Edits to an antibody Fv against the polyketide synthase PpsA

The starting design was an antibody Fv modelled against a sequence from phthiocerol synthesis polyketide synthase type I PpsA, from Cyanophyceae. All structures and changes in binding were computed, and none was measured. Residues were numbered sequentially along each chain, with no antibody numbering scheme.

Target: MNQSTHNPNAIKSYSVEEIEAWLVSQIAEQLSVQPDEIDVKEPLDSYGLDSAQAMMLANKAENFLGFSLSPMLLWHYPTIASLSKRLIEDLEGSESEIFQI

Starting design: VH: EVQLVQSGAEVKKPGASVKVSCKASGYTFTAYRMHWVRQAPGQGLEWIGYIVPLSGYTTYRRKFQGRVTMTADTSTSTVYMELSSLRSEDTAVYYCARGMLSFSSVHALAYWGQGTLVTVSS VL: DVQVTQSPSSLSASVGDRVTITCRSSQSSPFPGLNNKLSWYLHKPGKAPQLLIYEASNRASGVPDRFSGSGSGTDFTLTISSLQPEDFATYYCQQSLSSVATFGQGTKVEIK

In silico complex, binder last:
């Protein structure tokens, strides 16, 4: 896979820390709290995230990351830290599949 | 039908470890979190923690942090709880319990195993 | 740490009596949507606990109508409208707060 020099980071522009920060901002917005009230190591159920909010977050993450995200991923990776690591792995796996064509 | 079948009673000496198993059937094992709860003789129920079988994510009550380890084997639909550095006050019936598939009811425990008596004596 | 206290610790009652058990927590959540995360369980010796109520007032599947729950924040109530012979047991509340679950000390309901 070759990318243009003008947009070399279009596919792989995120660090774990960047994904965490984005998730903190989105979850804080969904819960109507300030971002500094969110601990990336605390399970999301501690903040009262419900299924409708999980679905909305998944949709926004899909638009942000450019691939499909299941709301069930938040259930299985219940902290922002664990979810962010999994999302990076999924992005890298997607790039790996492209190279296998 | 949901069933949680636990391993048999154990007798241990102080300082040892115990590993209790909980074999699940009748549902999609990886879809639900598995909790552990114990009851010492003459005492109430005490929540220990849970594991998410699909990811291996665990959370433990602070008092058990460092002494408890939960693992899941998705190929056998079995969860394990290991408690180390046993003391006499760890004598209890240990239950596995399946949580609900709901963000709003994470700690509500609808299905329980039969319990495993662990006795710690000198 | 969160402390969850039930009242009374024990009671004696007859079949047909109305029974009320209270559960009081030392803390509530700073997040308003989390102030109803309380469950009620029934437990008989030699048997596994049984979920009766979740989210303060929702009856679990198969639980008879005589069981009802109410409350929010730090004060919660389980009511049994007409006690039946199978209801003599120990009852536990369980609060979910800050990613942990905390059980009350239990209320033993005995036959008078």
């Amino acid at each position: 896979m070759n990318q243009s020099t003008h947009n070399p980071n279009a596919i792989k522009s995120y660090s774990v820390e960047e994904i965490e920060a984005w998730l903190v901002s989105q979850i804080a917005e969904q819960l109507s709290v300030q971002p500094d009230e969110i601990d990336v190591k605390e399970p999301l159920d501690s903040y009262g995230l419900d299924s409708a909010q999980a679905m909305m977050l998944a949709n926004k993450a899909e638009n942000f990351l450019g691939f499909s995200l299941s709301p069930m991923l938040l259930w299985h990776y219940p902290t922002i830290a664990s979810l962010s690591k999994r999302l990076i792995e999924d992005l890298e796996g997607s790039e790996s599949e492209i190279f296998q064509i | 039908e949901v069933q949680l079948v636990q391993s048999g009673a154990e007798v241990k000496k102080p300082g040892a470890s115990v590993k209790v198993s909980c074999k699940a059937s009748g549902y999609t094992f990886t879809a639900y979190r598995m909790h552990w709860v114990r009851q010492a003789p003459g005492q109430g129920l005490e929540w220990i923690g849970y594991i998410v079988p699909l990811s291996g994510y665990t959370t433990y009550r602070r008092k058990f942090q460092g002494r408890v380890t939960m693992t899941a084997d998705t190929s056998t639909s079995t969860v394990y709880m290991e408690l180390s550095s046993l003391r006499s006050e760890d004598t209890a019936v240990y239950y596995c319990a399946r949580g609900m598939l709901s963000f709003s009811s994470v700690h509500a425990l609808a299905y329980w195993g039969q319990g495993t008596l662990v006795t710690v004596s000198s | 740490d969160v402390q969850v206290t039930q009242s009374p610790s024990s009671l004696s009652a007859s079949v047909g009596d109305r029974v009320t058990i209270t559960c009081r927590s030392s803390q509530s959540s700073p997040f308003p949507g989390l102030n109803n995360k309380l469950s009620w369980y029934l437990h008989k010796p030699g048997k596994a606990p049984q979920l009766l109520i979740y989210e303060a007032s929702n009856r679990a599947s198969g639980v008879p109508d005589r069981f009802s729950g109410s409350g929010s924040g730090t004060d919660f109530t389980l009511t049994i409208s007409s006690l039946q012979p199978e209801d003599f047991a120990t009852y536990y509340c369980q609060q979910s707060l800050s990613s942990v679950a905390t059980f009350g000390q239990g209320t033993k309901v005995e036959i008078k």

The heavy chain sat around target Trp75 and the residues following it. From CDR-H3, heavy Leu101, Phe103 and Val106 all lay against this tryptophan, with Phe103 also reaching target Ala54 and Leu74, and Val106 target Asp45. In CDR-H1, the backbone of heavy Ala31 hydrogen-bonded to Trp75, while heavy Arg33 rested on it, bonded to its backbone and formed a salt bridge with Asp45. Heavy Val52, Leu54, Ser55 and Tyr57 of CDR-H2 covered target His76 to Thr79. Light Phe31, Leu34 and Ser99 met a neighbouring patch made of target Pro43, Ser46, Tyr47 and Gly48. This design was the first parent, meaning the best design so far, from which each mutant was made and against which it was judged.

Heavy L101G was predicted to be neutral. The leucine had leaned on target Trp75, which glycine only grazed. Losing the whole side chain made little difference, suggesting that this contact was dispensable while other residues surrounded the tryptophan. The parent was unchanged.

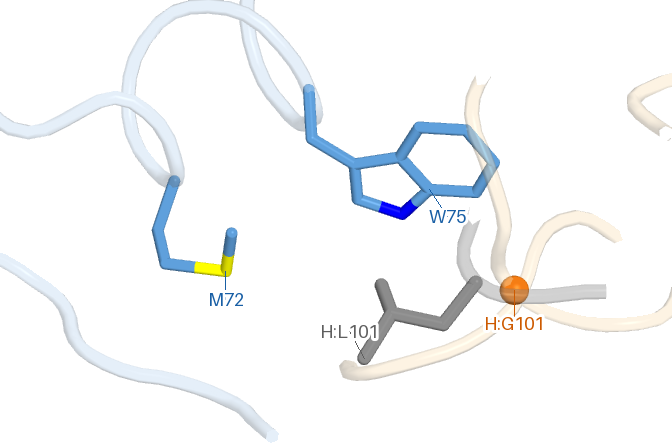
Heavy L101G, with the old side chain in gray, the new residue in orange, and target Met72 and Trp75 in blue. These views use one predicted model apiece and draw its polar contacts as dashes; only those that persist from model to model count as bonds in the text.

Heavy S55Y came out far behind in the prediction and was dropped. The serine had hydrogen-bonded to the backbone of target His76 and lain against Tyr77, whereas the mutant could not be placed reliably. A serine bonding to a backbone sits close to it, so the site may have had no room for a larger side chain.

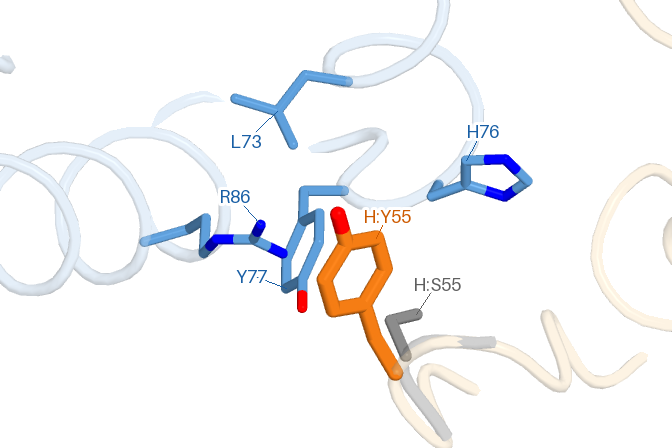
Heavy S55Y laid onto the parent's pose, with target Leu73, His76, Tyr77 and Arg86.

Heavy V52Y was predicted to destabilize the complex severely. This CDR-H2 valine had offered a compact nonpolar surface to target His76. No dependable pose emerged with tyrosine, whose ring probably crowded the space between loop and target. Valine stayed.

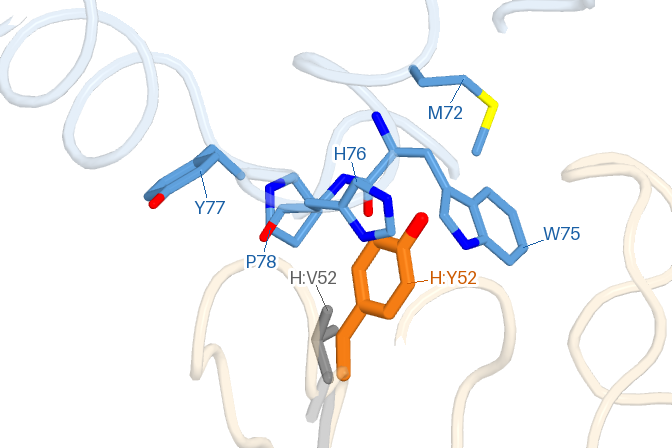
Heavy V52Y superimposed on the parent's pose, near target Met72, Trp75, His76, Tyr77 and Pro78.

The heavy S55T mutant was much less likely to bind, by the model, and was set aside. Threonine retained a hydroxyl like the one that had bonded to the backbone of target His76, yet the arrangement of the complex became uncertain. One added methyl group may have been enough to clash or to turn the hydroxyl away.

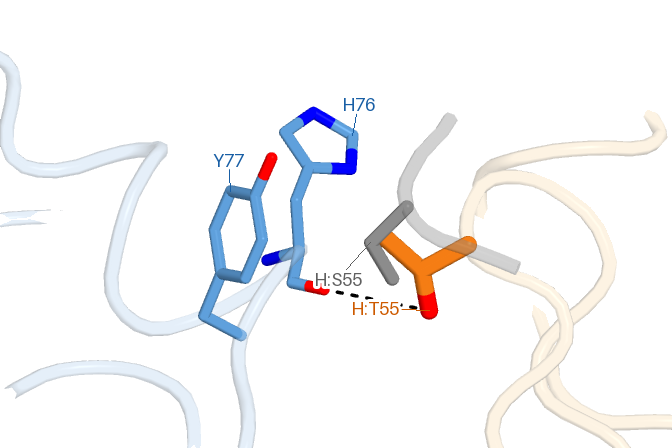
Heavy S55T beside target His76 and Tyr77.

Heavy V106S was predicted to be deleterious. The CDR-H3 valine had touched target Asp45 and Trp75, and the serine mutant had no well-defined pose. A smaller, polar side chain presumably made a poorer cover for the tryptophan. The edit was not kept.

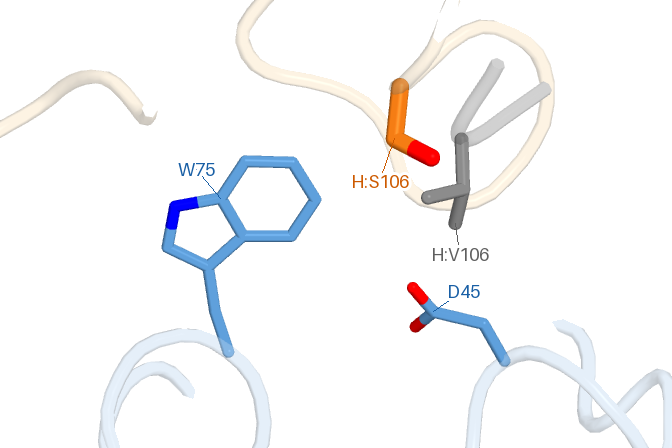
Heavy V106S with target Asp45 and Trp75.

Light F31Y fell far behind the parent in the prediction. The CDR-L1 phenylalanine had rested against target Tyr47, and the mutant's contacts could not be assigned with confidence. The only addition was a hydroxyl at the ring's tip, which might have lacked either space or a hydrogen-bond partner. Phenylalanine was retained.

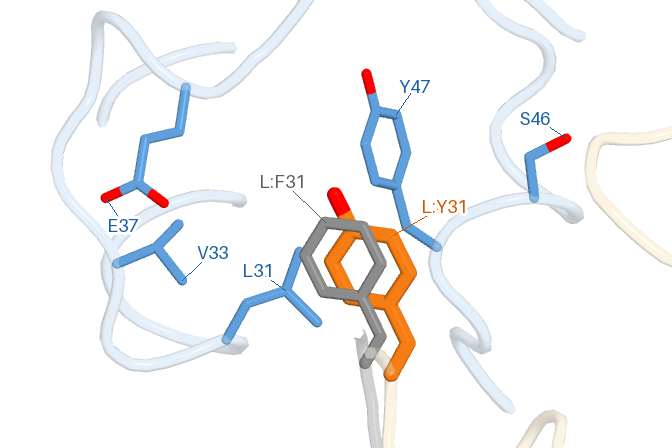
Light F31Y among target Leu31, Val33, Glu37, Ser46 and Tyr47.

Heavy A31S came out level in the prediction and was not carried forward. Both alanine and serine hydrogen-bonded to target Trp75 through their backbone, which likely explained why a small change of side chain mattered so little.

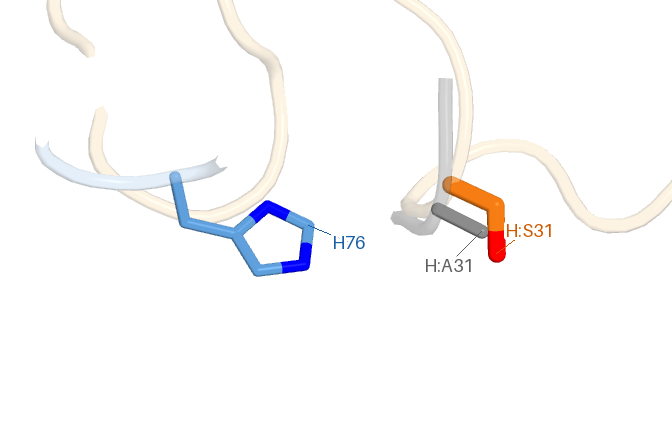
Heavy A31S next to target His76.

Heavy S55R was predicted to be strongly deleterious. Serine's close contacts with target His76 and Tyr77 gave way to a complex with no trustworthy pose. Arginine can donate hydrogen bonds, but from the end of a long chain, and it probably could not stand in for a short hydroxyl. The parent stood.

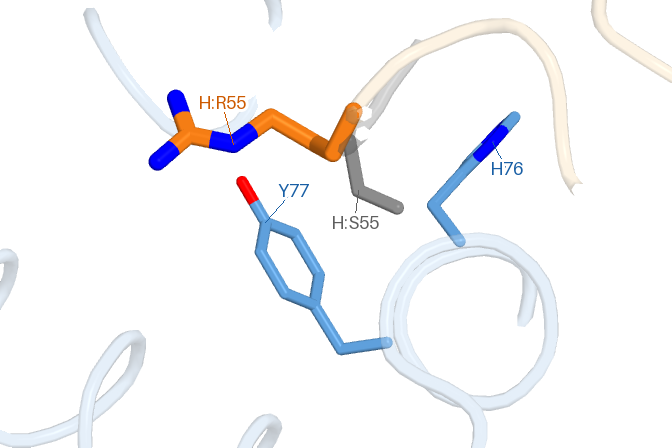
Heavy S55R alongside target His76 and Tyr77.

With heavy Y57T, the Fv was about as likely to bind as the parent, by the model. The tyrosine had lain across target Pro78 and Thr79, while threonine only skimmed these residues and Ser82. Meanwhile heavy Arg33 and Val52 both gained contact with Pro78, perhaps making up for the missing ring. The edit was not adopted.

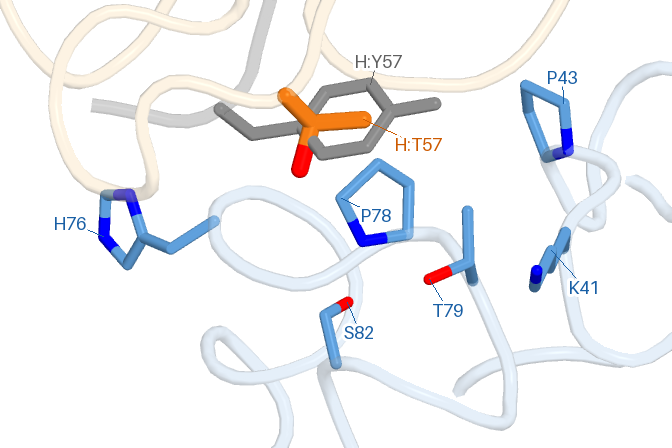
Heavy Y57T with target Pro43, Pro78, Thr79 and Ser82 among the surrounding residues.

Heavy F103H was predicted to destabilize the complex greatly, and was discarded. The CDR-H3 phenylalanine had nestled against target Ala54, Leu74 and Trp75, and with histidine the Fv had no reliable placement. The smaller, more polar ring appeared ill suited to this hydrophobic patch, despite being aromatic.

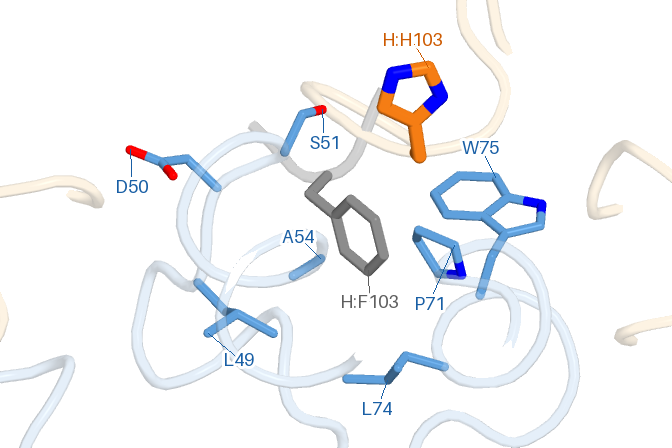
Heavy F103H laid onto the parent's pose, with target residues including Ala54, Pro71, Leu74 and Trp75.

Heavy S55W left the Fv far less likely to bind, by the model. No convincing pose replaced the one in which serine bonded to the backbone of target His76. Tyrosine, threonine, arginine and tryptophan differed widely in chemistry but were all larger than serine, which pointed to a tight site with strict hydrogen-bond geometry. Serine was kept.

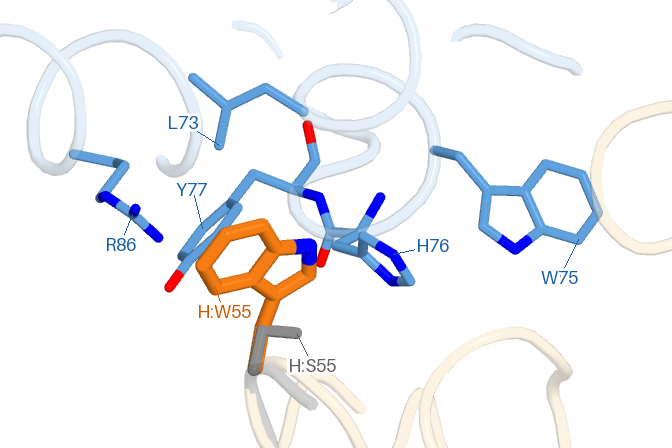
Heavy S55W overlaid on the parent's pose, near target Leu73, Trp75, His76, Tyr77 and Arg86.

Heavy L54F was predicted to be beneficial. Leucine at this CDR-H2 position had contacted target His76, and phenylalanine held that contact while extending to Tyr77. Its broad, flat ring plausibly matched the two aromatic target residues better than a branched aliphatic chain did. This mutant became the parent.

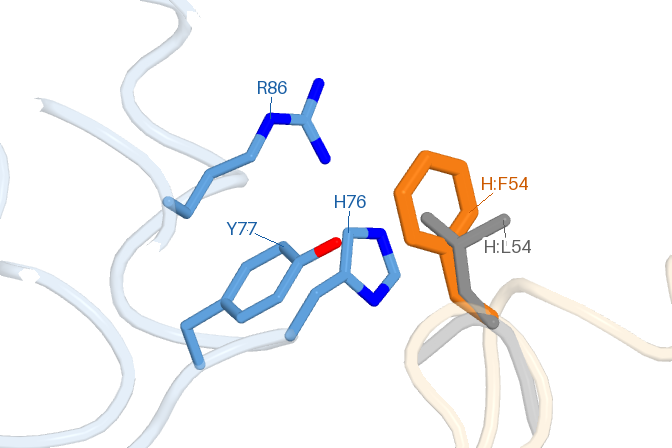
Heavy L54F with target His76, Tyr77 and Arg86.

Light S98G came out far behind the new parent in the prediction and was dropped. The CDR-L3 serine had only brushed target Glu42 and Ser46, and the mutant's pose was uncertain. Such slight contacts did not explain the loss. Glycine may have loosened the loop that held light Ser99 against the target.

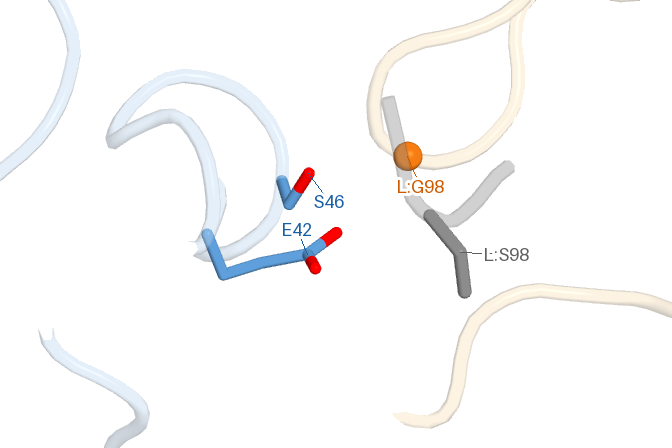
Light S98G near target Glu42 and Ser46.

Heavy R33Y was predicted to stabilize the complex. Like arginine, tyrosine lay against target Trp75 and hydrogen-bonded to its backbone, but the salt bridge to target Asp45 was gone. A rigid ring may have suited the tryptophan better, and the salt bridge may have been worth little after the cost of stripping water from its charges. The edit joined heavy L54F in the parent.

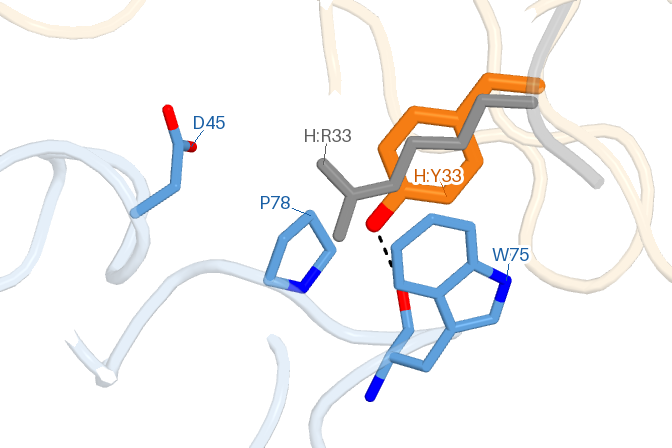
Heavy R33Y with target Asp45, Trp75 and Pro78.

Heavy Y57I came out ahead in the prediction and was kept. Isoleucine stayed on target Pro78 and exchanged tyrosine's contact with Thr79 for one with Ser82. Elsewhere, heavy Tyr50 gained a hydrogen bond to target Asp45, heavy Val52 reached target Pro78, and heavy Thr59 met target Pro43. A shorter side chain seemed to let CDR-H2 settle closer, with isoleucine preserving the packing that threonine had largely lost. The two edits were made on different parents, however, so that comparison was tentative.

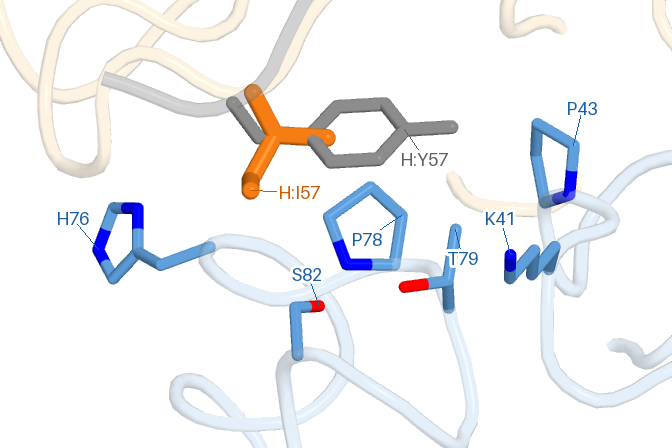
Heavy Y57I amid target Lys41, Pro43, His76, Pro78, Thr79 and Ser82.

The best design carried heavy L54F, R33Y and Y57I. It came out far ahead of the starting design in the prediction, and its interface was modelled with confidence.

Final design: VH: EVQLVQSGAEVKKPGASVKVSCKASGYTFTAYYMHWVRQAPGQGLEWIGYIVPFSGITTYRRKFQGRVTMTADTSTSTVYMELSSLRSEDTAVYYCARGMLSFSSVHALAYWGQGTLVTVSS VL: DVQVTQSPSSLSASVGDRVTITCRSSQSSPFPGLNNKLSWYLHKPGKAPQLLIYEASNRASGVPDRFSGSGSGTDFTLTISSLQPEDFATYYCQQSLSSVATFGQGTKVEIK

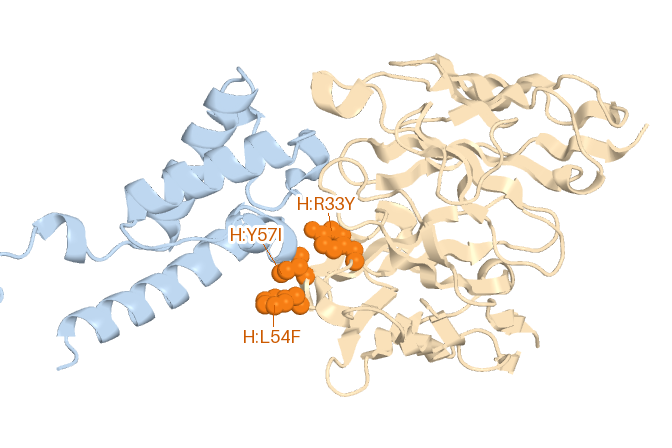
The whole final complex, with the target in pale blue, the binder in pale orange, and the side chains from heavy R33Y, L54F and Y57I as orange spheres.

Overall, the predictions favored a binder that covered target Trp75 to Pro78 with aromatic and nonpolar side chains and hydrogen-bonded to the backbone there. Around Trp75 they preferred tyrosine to arginine at heavy 33, phenylalanine to histidine at heavy 103, and valine to serine at heavy 106. Along target His76 to Pro78 they favored a compact valine at heavy 52, an aromatic ring at heavy 54, serine at heavy 55 and a medium-sized hydrophobic residue at heavy 57. On the light chain they favored phenylalanine at 31, which finished against target Leu31, Val33 and Tyr47, and serine at 98. Heavy 31 and 101 each tolerated the one edit tried. The changes to avoid, by the model, were extra bulk at heavy 52 or 55, added polarity at heavy 103, heavy 106 or light 31, and glycine at light 98.